Changes to a minibinder against a bacterial DUF3303 domain-containing protein

Target sequence: MQFMLTWTLHPETFEEALQYFSQLTPEDDREQLGESVTLVGRWNDLVSRTGVAILESDDVSAVNDFCLKWTNVCDMKITPVMNDEKVRALGKSRS

Starting binder sequence: SNPVNARKLLKEAKKVVIKRLKSPNLDPSEEIVLKAFLRLSKEWMQGIKEGTLTQEDYIKIYKFIIQIYKVVPGVPAHFLRKAEKALAKAQ

Backbone model:
Amino acid sequence: MQFMLTWTLHPETFEEALQYFSQLTPEDDREQLGESVTLVGRWNDLVSRTGVAILESDDVSAVNDFCLKWTNVCDMKITPVMNDEKVRALGKSRS
Amino acid sequence: SNPVNARKLLKEAKKVVIKRLKSPNLDPSEEIVLKAFLRLSKEWMQGIKEGTLTQEDYIKIYKFIIQIYKVVPGVPAHFLRKAEKALAKAQ
């Protein structure tokens, strides 16, 4: 199942958040997400201090647990989403 | 509400932050907040010394200290109460 994670970084901690993130590797990302959550893609808009990621997991609690670790430095929303394959399959089944 | 009180609260919070940063089990978001406090507290202490801080700056100081005391485990309850009183008087 895929989740769209969107966030806004708090202005007062942004500088330190950026420096912290700049030191991370893909291996660090995997460790922080855990084995049940996969990062499909992540994009940041540094000018507005916002970002979006697509996570893949069959464990909604693991997705929430990851996100709750960051609420001190950003505001986040988790939205279930469908890729093109699933959307097209759903559309065909409705006709 | 006053420079002397804000300076005392910042020094007290700095001790809490420095002690917490030595912990081996520090969550990344906590580390980010604590490091941000150290940078901002230097700027705020300088502004207190120069007399350049506005009332809005003092509100920011008290709000950030309250955030620190809510993030760091085991902070004495009266530290949080003092910061909350200072915020209430500044607003």
């Amino acid at each position: 199942m895929q989740f769209m994670l969107t966030w806004t970084l708090h202005p007062e901690t942004f500088e330190e958040a950026l420096q912290y993130f700049s030191q991370l590797t893909p291996e660090d990302d995997r460790e922080q997400l855990g084995e049940s959550v996969t990062l499909v893609g992540r994009w940041n808009d540094l000018v507005s201090r916002t970002g979006v990621a697509i996570l893949e997991s069959d464990d909604v609690s693991a997705v929430n647990d990851f996100c709750l670790k960051w609420t001190n430095v950003c505001d986040m929303k988790i939205t279930p989403v469908m890729n093109d394959e699933k959307v097209r399959a759903l559309g065909k089944s409705r006709s | 509400s006053n420079p002397v009180n804000a300076r005392k609260l910042l020094k007290e919070a700095k001790k809490v932050v420095i002690k917490r940063l030595k912990s081996p089990n520090l969550d990344p978001s906590e580390e980010i907040v604590l490091k941000a406090f150290l940078r901002l507290s230097k700027e705020w202490m300088q502004g207190i010394k120069e007399g350049t801080l506005t009332q809005e700056d003092y509100i920011k100081i008290y709000k950030f200290i309250i955030q620190i005391y809510k993030v760091v485990p085991g902070v004495p309850a009266h530290f949080l109460r003092k910061a909350e009183k200072a915020l209430a008087k500044a607003q």

The structures and binding effects described here may be plausible, but all are predictions and none has been measured.

1. Is Q67K bad news for binding? No, it is predicted to be good news, and this mutant becomes the parent sequence. On binder helix 3, Gln67 hydrogen-bonds to the backbone of the target's loop residue Asn72, and Lys67 does the same. Lysine's positive charge may suit the acidic target surface nearby, but the contacts do not explain the gain.

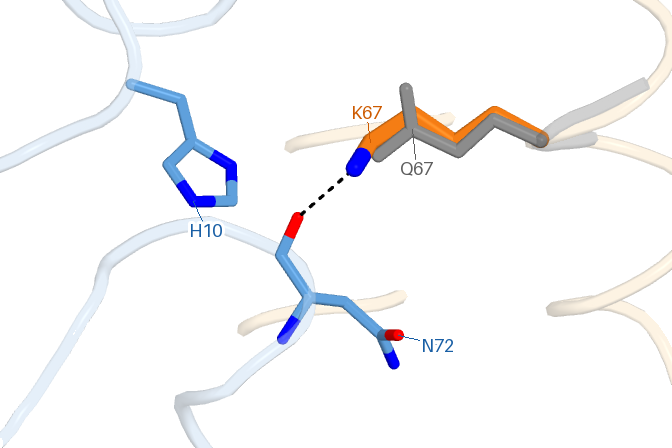
Q67K beside target His10 and Asn72, with the old side chain gray, the new one orange and target residues blue. These views use one predicted model apiece and draw its polar contacts as dashes; only those that persist from model to model count as bonds in the text.

2. What does A36Y/K67R do to the strength of the complex? Nothing notable is predicted, so the parent sequence stays. On binder helix 2, Ala36 rests against target Thr13 and Glu16, and the larger Tyr36 also reaches Glu12. Arg67 loses the hydrogen bond to target Asn72. A gain may be offsetting a loss, though both changes could simply be tolerated.

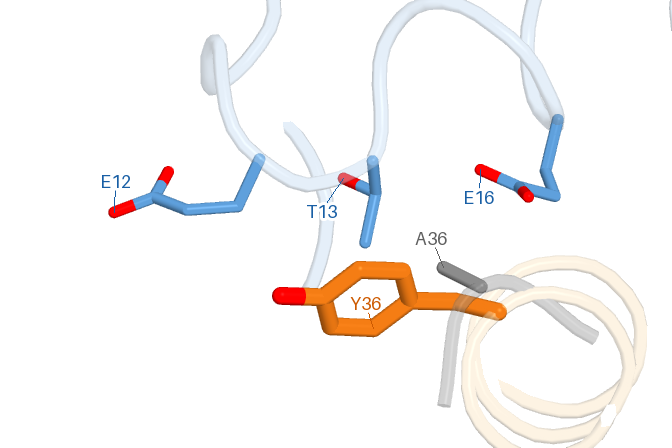
A36Y with target Glu12, Thr13 and Glu16.

3. Is the K35E/K67H mutant a better binder than the parent sequence? No, it is predicted to be far poorer. Binder Lys35 grazes target Glu16, whereas Glu35 lies against Tyr20. His67 only brushes target Thr13 and Asn72, without the hydrogen bond, and binder Arg39 loses its bond to the target's Glu12 backbone. Giving up two positive charges and adding a negative one probably suits this acidic surface badly.

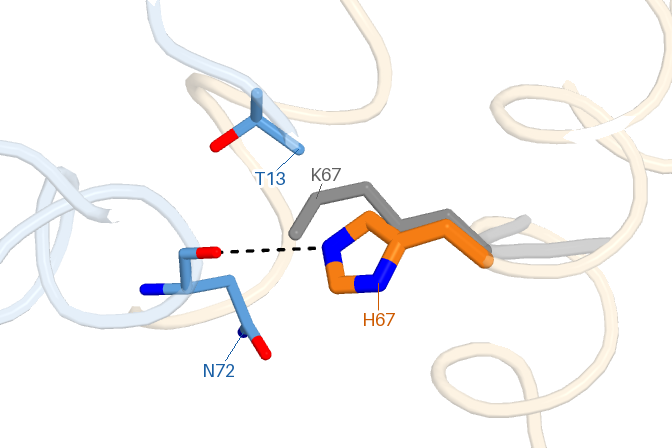
K67H near target Thr13 and Asn72, with the old binder laid onto the new pose.

4. How does the K35Y/K67L mutant bind compared with the parent sequence? It is predicted to bind much more weakly, and no reliable bound arrangement emerges. Both binder lysines give way to uncharged residues, and a leucine side chain cannot hydrogen-bond to target Asn72. Either change could be responsible.

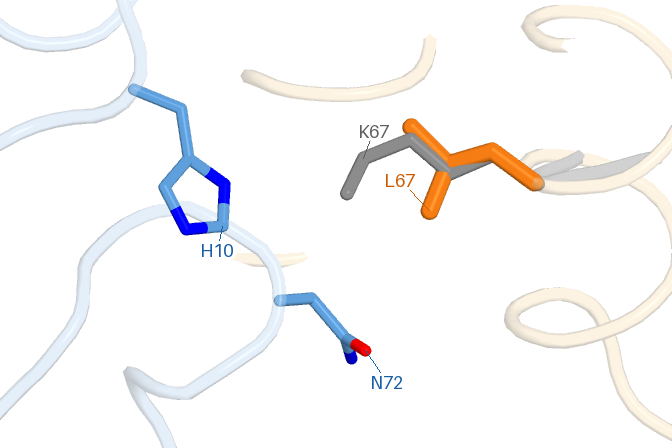
K67L near target His10 and Asn72, with the mutant laid onto the earlier design's pose.

5. Does I32M/A36R spell bad news for binding? Yes, the predicted loss is large, and the binder's position becomes uncertain. In the parent sequence, Ile32 nestles among target Glu16, Ala17, Tyr20, Trp70 and Val73, one helical turn from binder Ala36. Flexible methionine may fill this largely hydrophobic site less well than branched isoleucine, or Arg36 may fit awkwardly despite the target glutamates nearby.

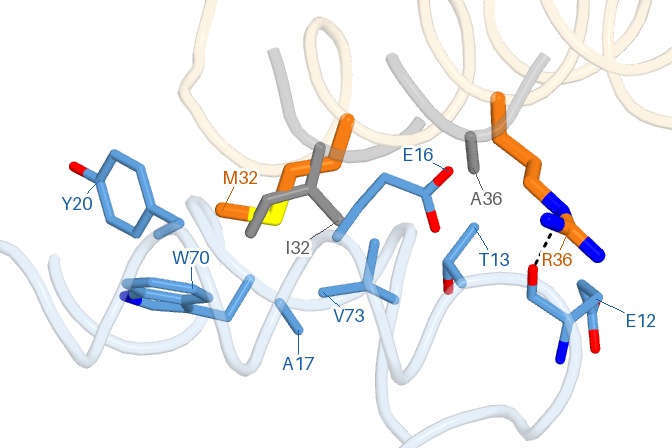
I32M/A36R with target Glu12, Thr13, Glu16, Ala17, Tyr20, Trp70 and Val73.

6. What does S29D/R39E do to the strength of the complex? It is predicted to weaken it greatly, leaving no dependable model of the contacts. Binder Ser29 hydrogen-bonds to the backbone of target Lys69 and touches Trp70 and Val73, an unwelcoming place for aspartate's charge. Binder Arg39 bonds to the target's Glu12 backbone and forms salt bridges with Glu15 and Glu16, which would probably repel Glu39.

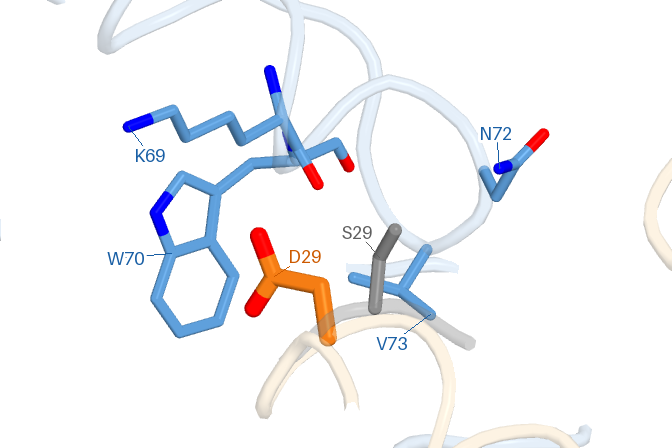
S29D near target Lys69, Trp70, Asn72 and Val73, with the mutant laid onto the earlier design's pose.

7. Does P28M/A36H make a better binder than the parent sequence? No, it makes a far poorer one in the prediction. Binder Pro28 lies against target Tyr20 and Trp70, and Met28 extends to Gln32 and Lys69 as well. His36 adds a hydrogen bond to the target's Glu12 backbone, while binder Arg39 loses its own bond there and its packing against Glu15. The added contacts may come at the cost of dislodging the arginine.

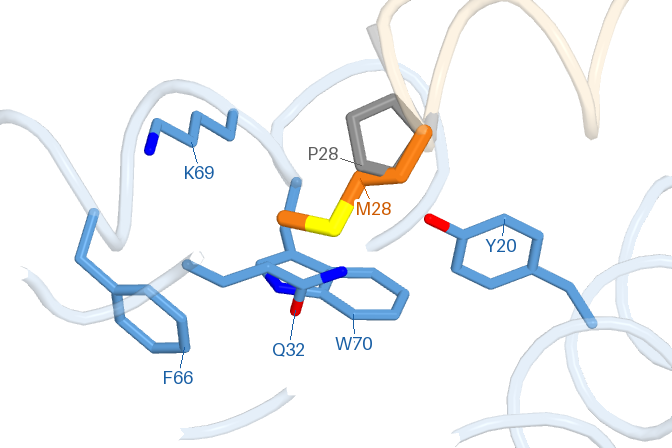
P28M with target Tyr20, Gln32, Lys69 and Trp70.

8. How does the I65L mutant bind relative to the parent sequence? It is predicted to bind about equally well and is not kept. Neither isoleucine nor leucine at this helix 3 position touches the target consistently, so a similar hydrophobic side chain plausibly matters little.

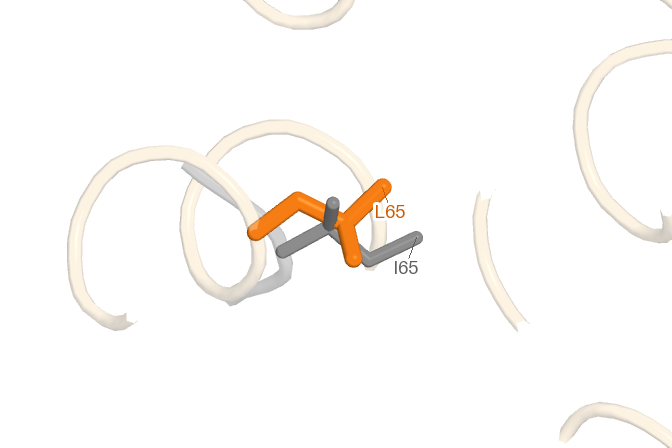
I65L, with no target residue close enough to be drawn.

9. Is E31L/V71I bad news for the binder? No, predicted binding improves, and both changes enter the parent sequence. Binder Glu31 leans on target Tyr20, whereas Leu31 has no lasting contact. Binder Val71 meets target Asn72, which Ile71 only skims here. The contacts do not account for the gain, although removing a negative charge near an acidic target may help.

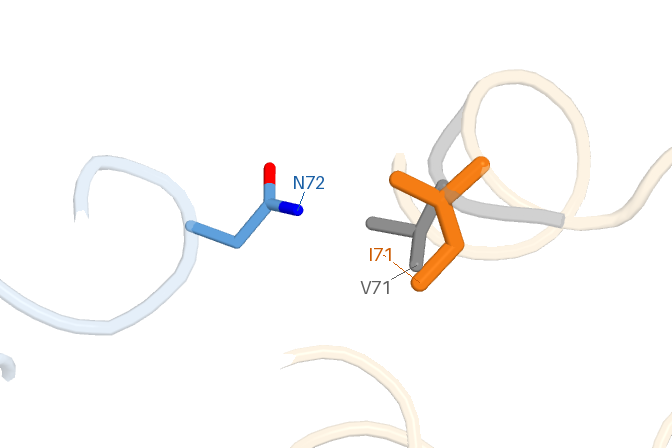
V71I beside target Asn72.

10. What happens to the strength of the complex with V33A/I71L? It is predicted to fall. Binder Val33 sits against target Asn72, but the smaller Ala33 merely grazes Thr13 and Val73. Leu71 touches target Asn72 as lightly as Ile71 does. Binder Ser29 gains hydrogen bonds to the target, yet these apparently cannot compensate, perhaps because the packing at position 33 is lost.

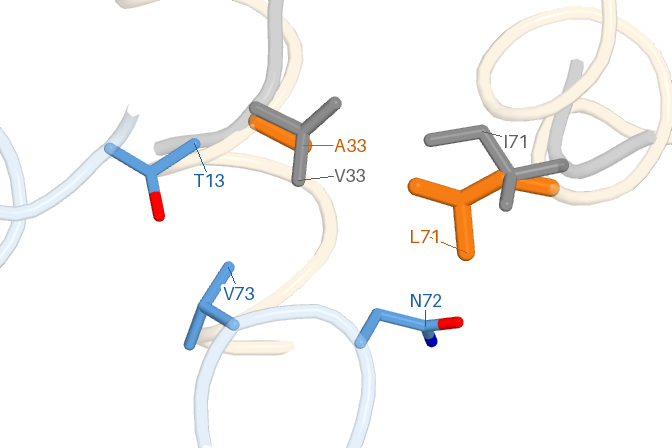
V33A/I71L with target Thr13, Asn72 and Val73.

11. Is the A36K/R39Y mutant a better binder than the parent sequence? No, it is expected to be much poorer. Lys36 takes over part of Arg39's role, bonding to the target's Glu12 backbone and forming a salt bridge with Glu16. However, Tyr39 makes no stable contact, and binder Lys67 loses its bond to target Asn72. A positive charge one turn earlier seems unable to stand in for the arginine.

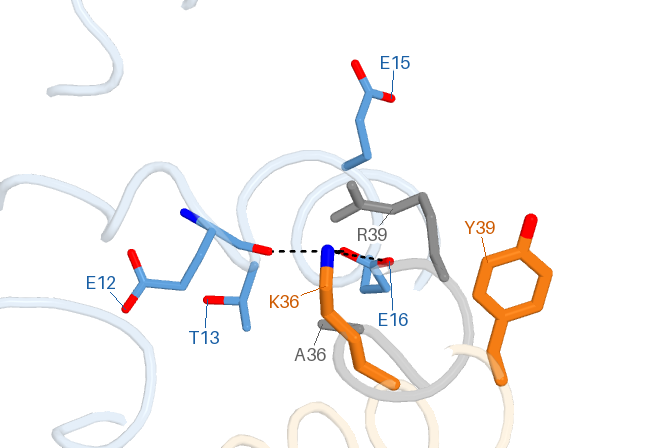
A36K/R39Y with target Glu12, Thr13, Glu15 and Glu16.

12. How does the S29A/I65L mutant bind compared with the parent sequence? It is predicted to bind more tightly and becomes the new parent sequence. Ala29 gives up serine's hydrogen bond to target Lys69 but stays against Trp70 and Val73, while Leu65 remains out of contact. I65L alone makes little difference in mutant 8, so S29A is the likelier cause. A small nonpolar side chain may suit these hydrophobic neighbors better than a hydroxyl does.

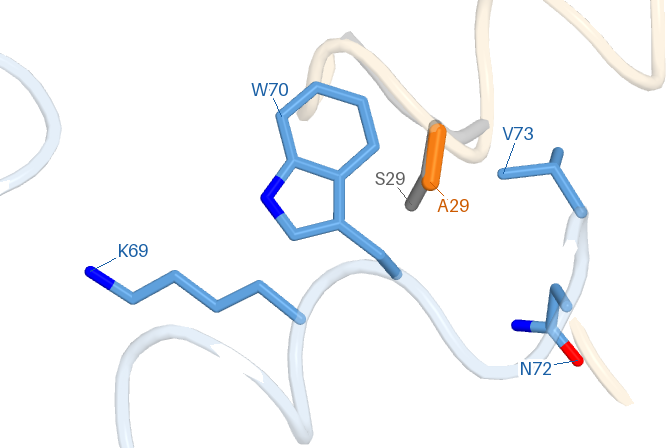
S29A with target Lys69, Trp70, Asn72 and Val73.

13. Is A36L/R39L bad news for binding? Yes, very bad news in the prediction, which finds no trustworthy placement for the binder. Leu36 adds bulk where alanine meets target Thr13 and Glu16, and Leu39 cannot form arginine's hydrogen bond or salt bridges. Since position 36 accepts tyrosine in mutant 2, the missing arginine is the stronger suspect.

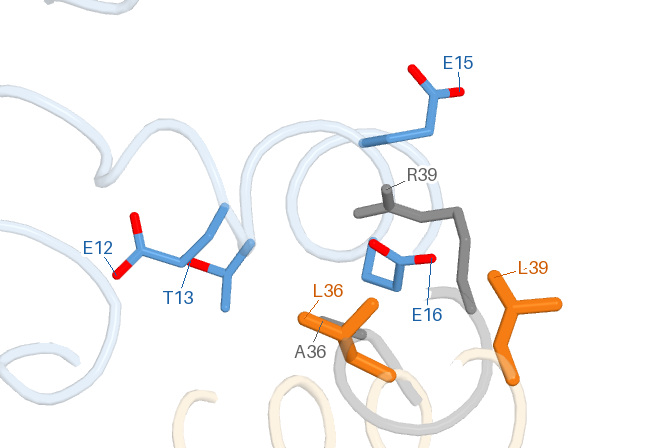
A36L/R39L with target Glu12, Thr13, Glu15 and Glu16.

14. What does K67P do to the strength of the complex? It is predicted to weaken it sharply. Lys67 lies along target Asn72 and hydrogen-bonds to its backbone, while Pro67 hardly reaches that residue. Mutant 2 loses the same bond without a net penalty, so the lost charge or proline's tendency to distort a helix probably contributes.

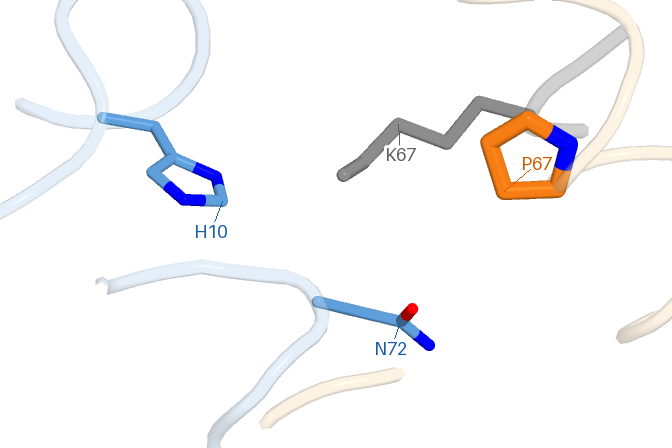
K67P near target His10 and Asn72.

15. Is the A29W/F64Q mutant a better binder than the parent sequence? No, it is modelled as a poorer one. Trp29 reaches target Gln32, Lys69 and Trp70 but leaves Val73, and binder Pro28 loses contact with target Trp70. On helix 3, Phe64 covers target Glu12 and Thr13, whereas Gln64 only brushes Glu12. Crowding at one site and lost packing at the other could both contribute.

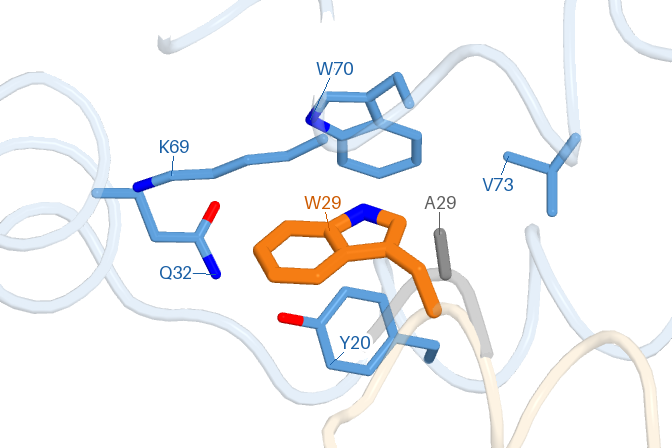
A29W with target Tyr20, Gln32, Lys69, Trp70 and Val73.

16. How does the I32F/F64Q mutant bind relative to the parent sequence? It is predicted to bind far more weakly. Phe32 keeps isoleucine's contacts and adds target Thr13 and Trp70, but binder Arg39 loses its salt bridge with target Glu15. Gln64 again makes only a glancing contact with target Glu12. The larger ring may shift helix 2, though its effect cannot be separated from that of F64Q.

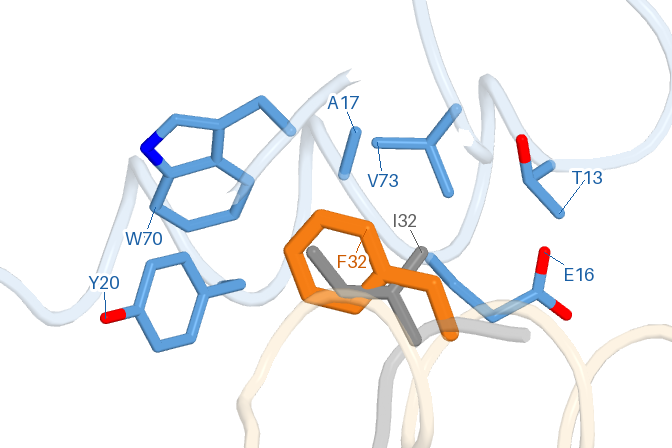
I32F with target Thr13, Glu16, Ala17, Tyr20, Trp70 and Val73.

17. Does R39L mean bad news for binding? Yes, a large loss is predicted. Leu39 still touches target Glu16, but the hydrogen bond to the Glu12 backbone and the salt bridges with Glu15 and Glu16 disappear. This single change isolates the value of binder Arg39 and suggests that the target's acidic patch needs a long, positively charged partner.

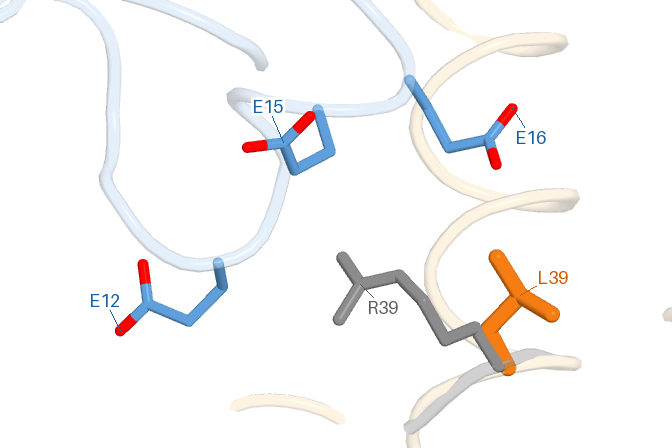
R39L with target Glu12, Glu15 and Glu16.

18. What does I32W do to the strength of the complex? It is predicted to weaken it. Trp32 retains target Glu16, Ala17, Tyr20 and Val73 and adds Trp70, and binder Lys67 gains a salt bridge with target Glu12. As in mutant 16, however, binder Arg39 loses its salt bridge with target Glu15. An aromatic ring here seems to disturb the fit farther along the helix.

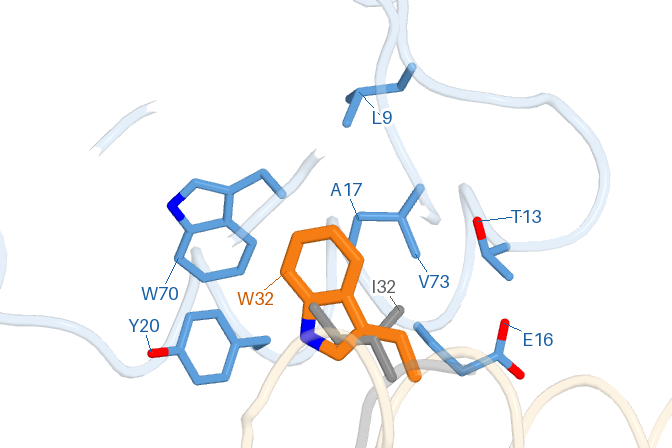
I32W with target Thr13, Glu16, Ala17, Tyr20, Trp70 and Val73.

19. Does P28N/A29S give a better binder than the parent sequence? No, the predicted binder is poorer. Asn28 keeps proline's contacts with target Tyr20 and Trp70 and adds a hydrogen bond to Tyr20, while Ser29 restores the bond to the target's Lys69 backbone. These polar groups may not repay the cost of shedding water, in keeping with mutant 12. Proline's rigidity at the start of helix 2 may also be missed.

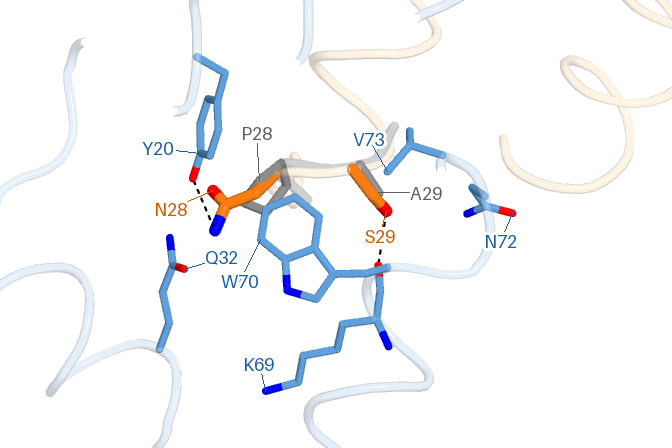
P28N/A29S with target Tyr20, Gln32, Lys69, Trp70, Asn72 and Val73.

The best design overall is mutant 12, which carries S29A/E31L/I65L/Q67K/V71I relative to the start. It is predicted to bind far better than the starting binder, and its interface is modelled with confidence.

Final binder sequence: SNPVNARKLLKEAKKVVIKRLKSPNLDPAELIVLKAFLRLSKEWMQGIKEGTLTQEDYIKIYKFLIKIYKIVPGVPAHFLRKAEKALAKAQ

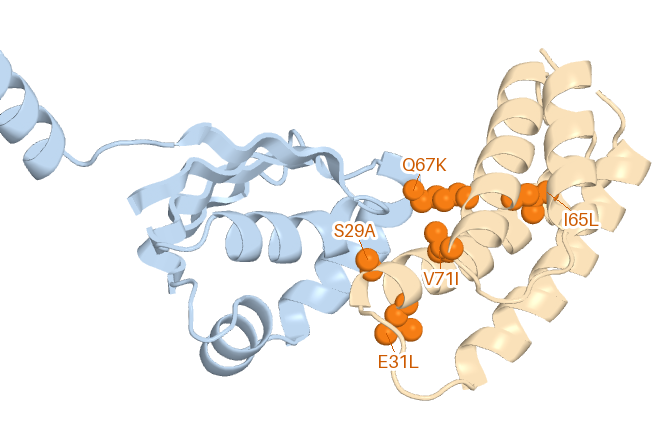
The whole final complex, with the target pale blue, the binder pale orange and the side chains that differ from the start as orange spheres.

For this target, the predictions favor a binder whose helix 2 pairs a positive charge with compact nonpolar side chains. Binder Arg39 has the clearest support, engaging target Glu12, Glu15 and Glu16, and every mutant that replaces it fares far worse. Against the target patch formed by Ala17, Tyr20, Trp70 and Val73, the predictions favor binder Pro28, a small Ala29 and a branched Ile32. Binder Val33 meets target Asn72, while Lys35 and Ala36 meet Glu16, although position 36 can apparently accept tyrosine. On helix 3, lysine is favored at position 67 for the target's Asn72 backbone, with Ile71 alongside and Phe64 covering target Glu12 and Thr13.

The predictions argue against leucine at binder position 39, tryptophan at 32 and proline at 67. With less certainty, because the changes come in pairs, they also disfavor negative charge facing the target's glutamates, polar or bulky side chains at 28 and 29, and the loss of Val33 or Phe64. Extra contacts or hydrogen bonds do not by themselves improve predicted binding, especially when they come with a loosening of binder Arg39's hold.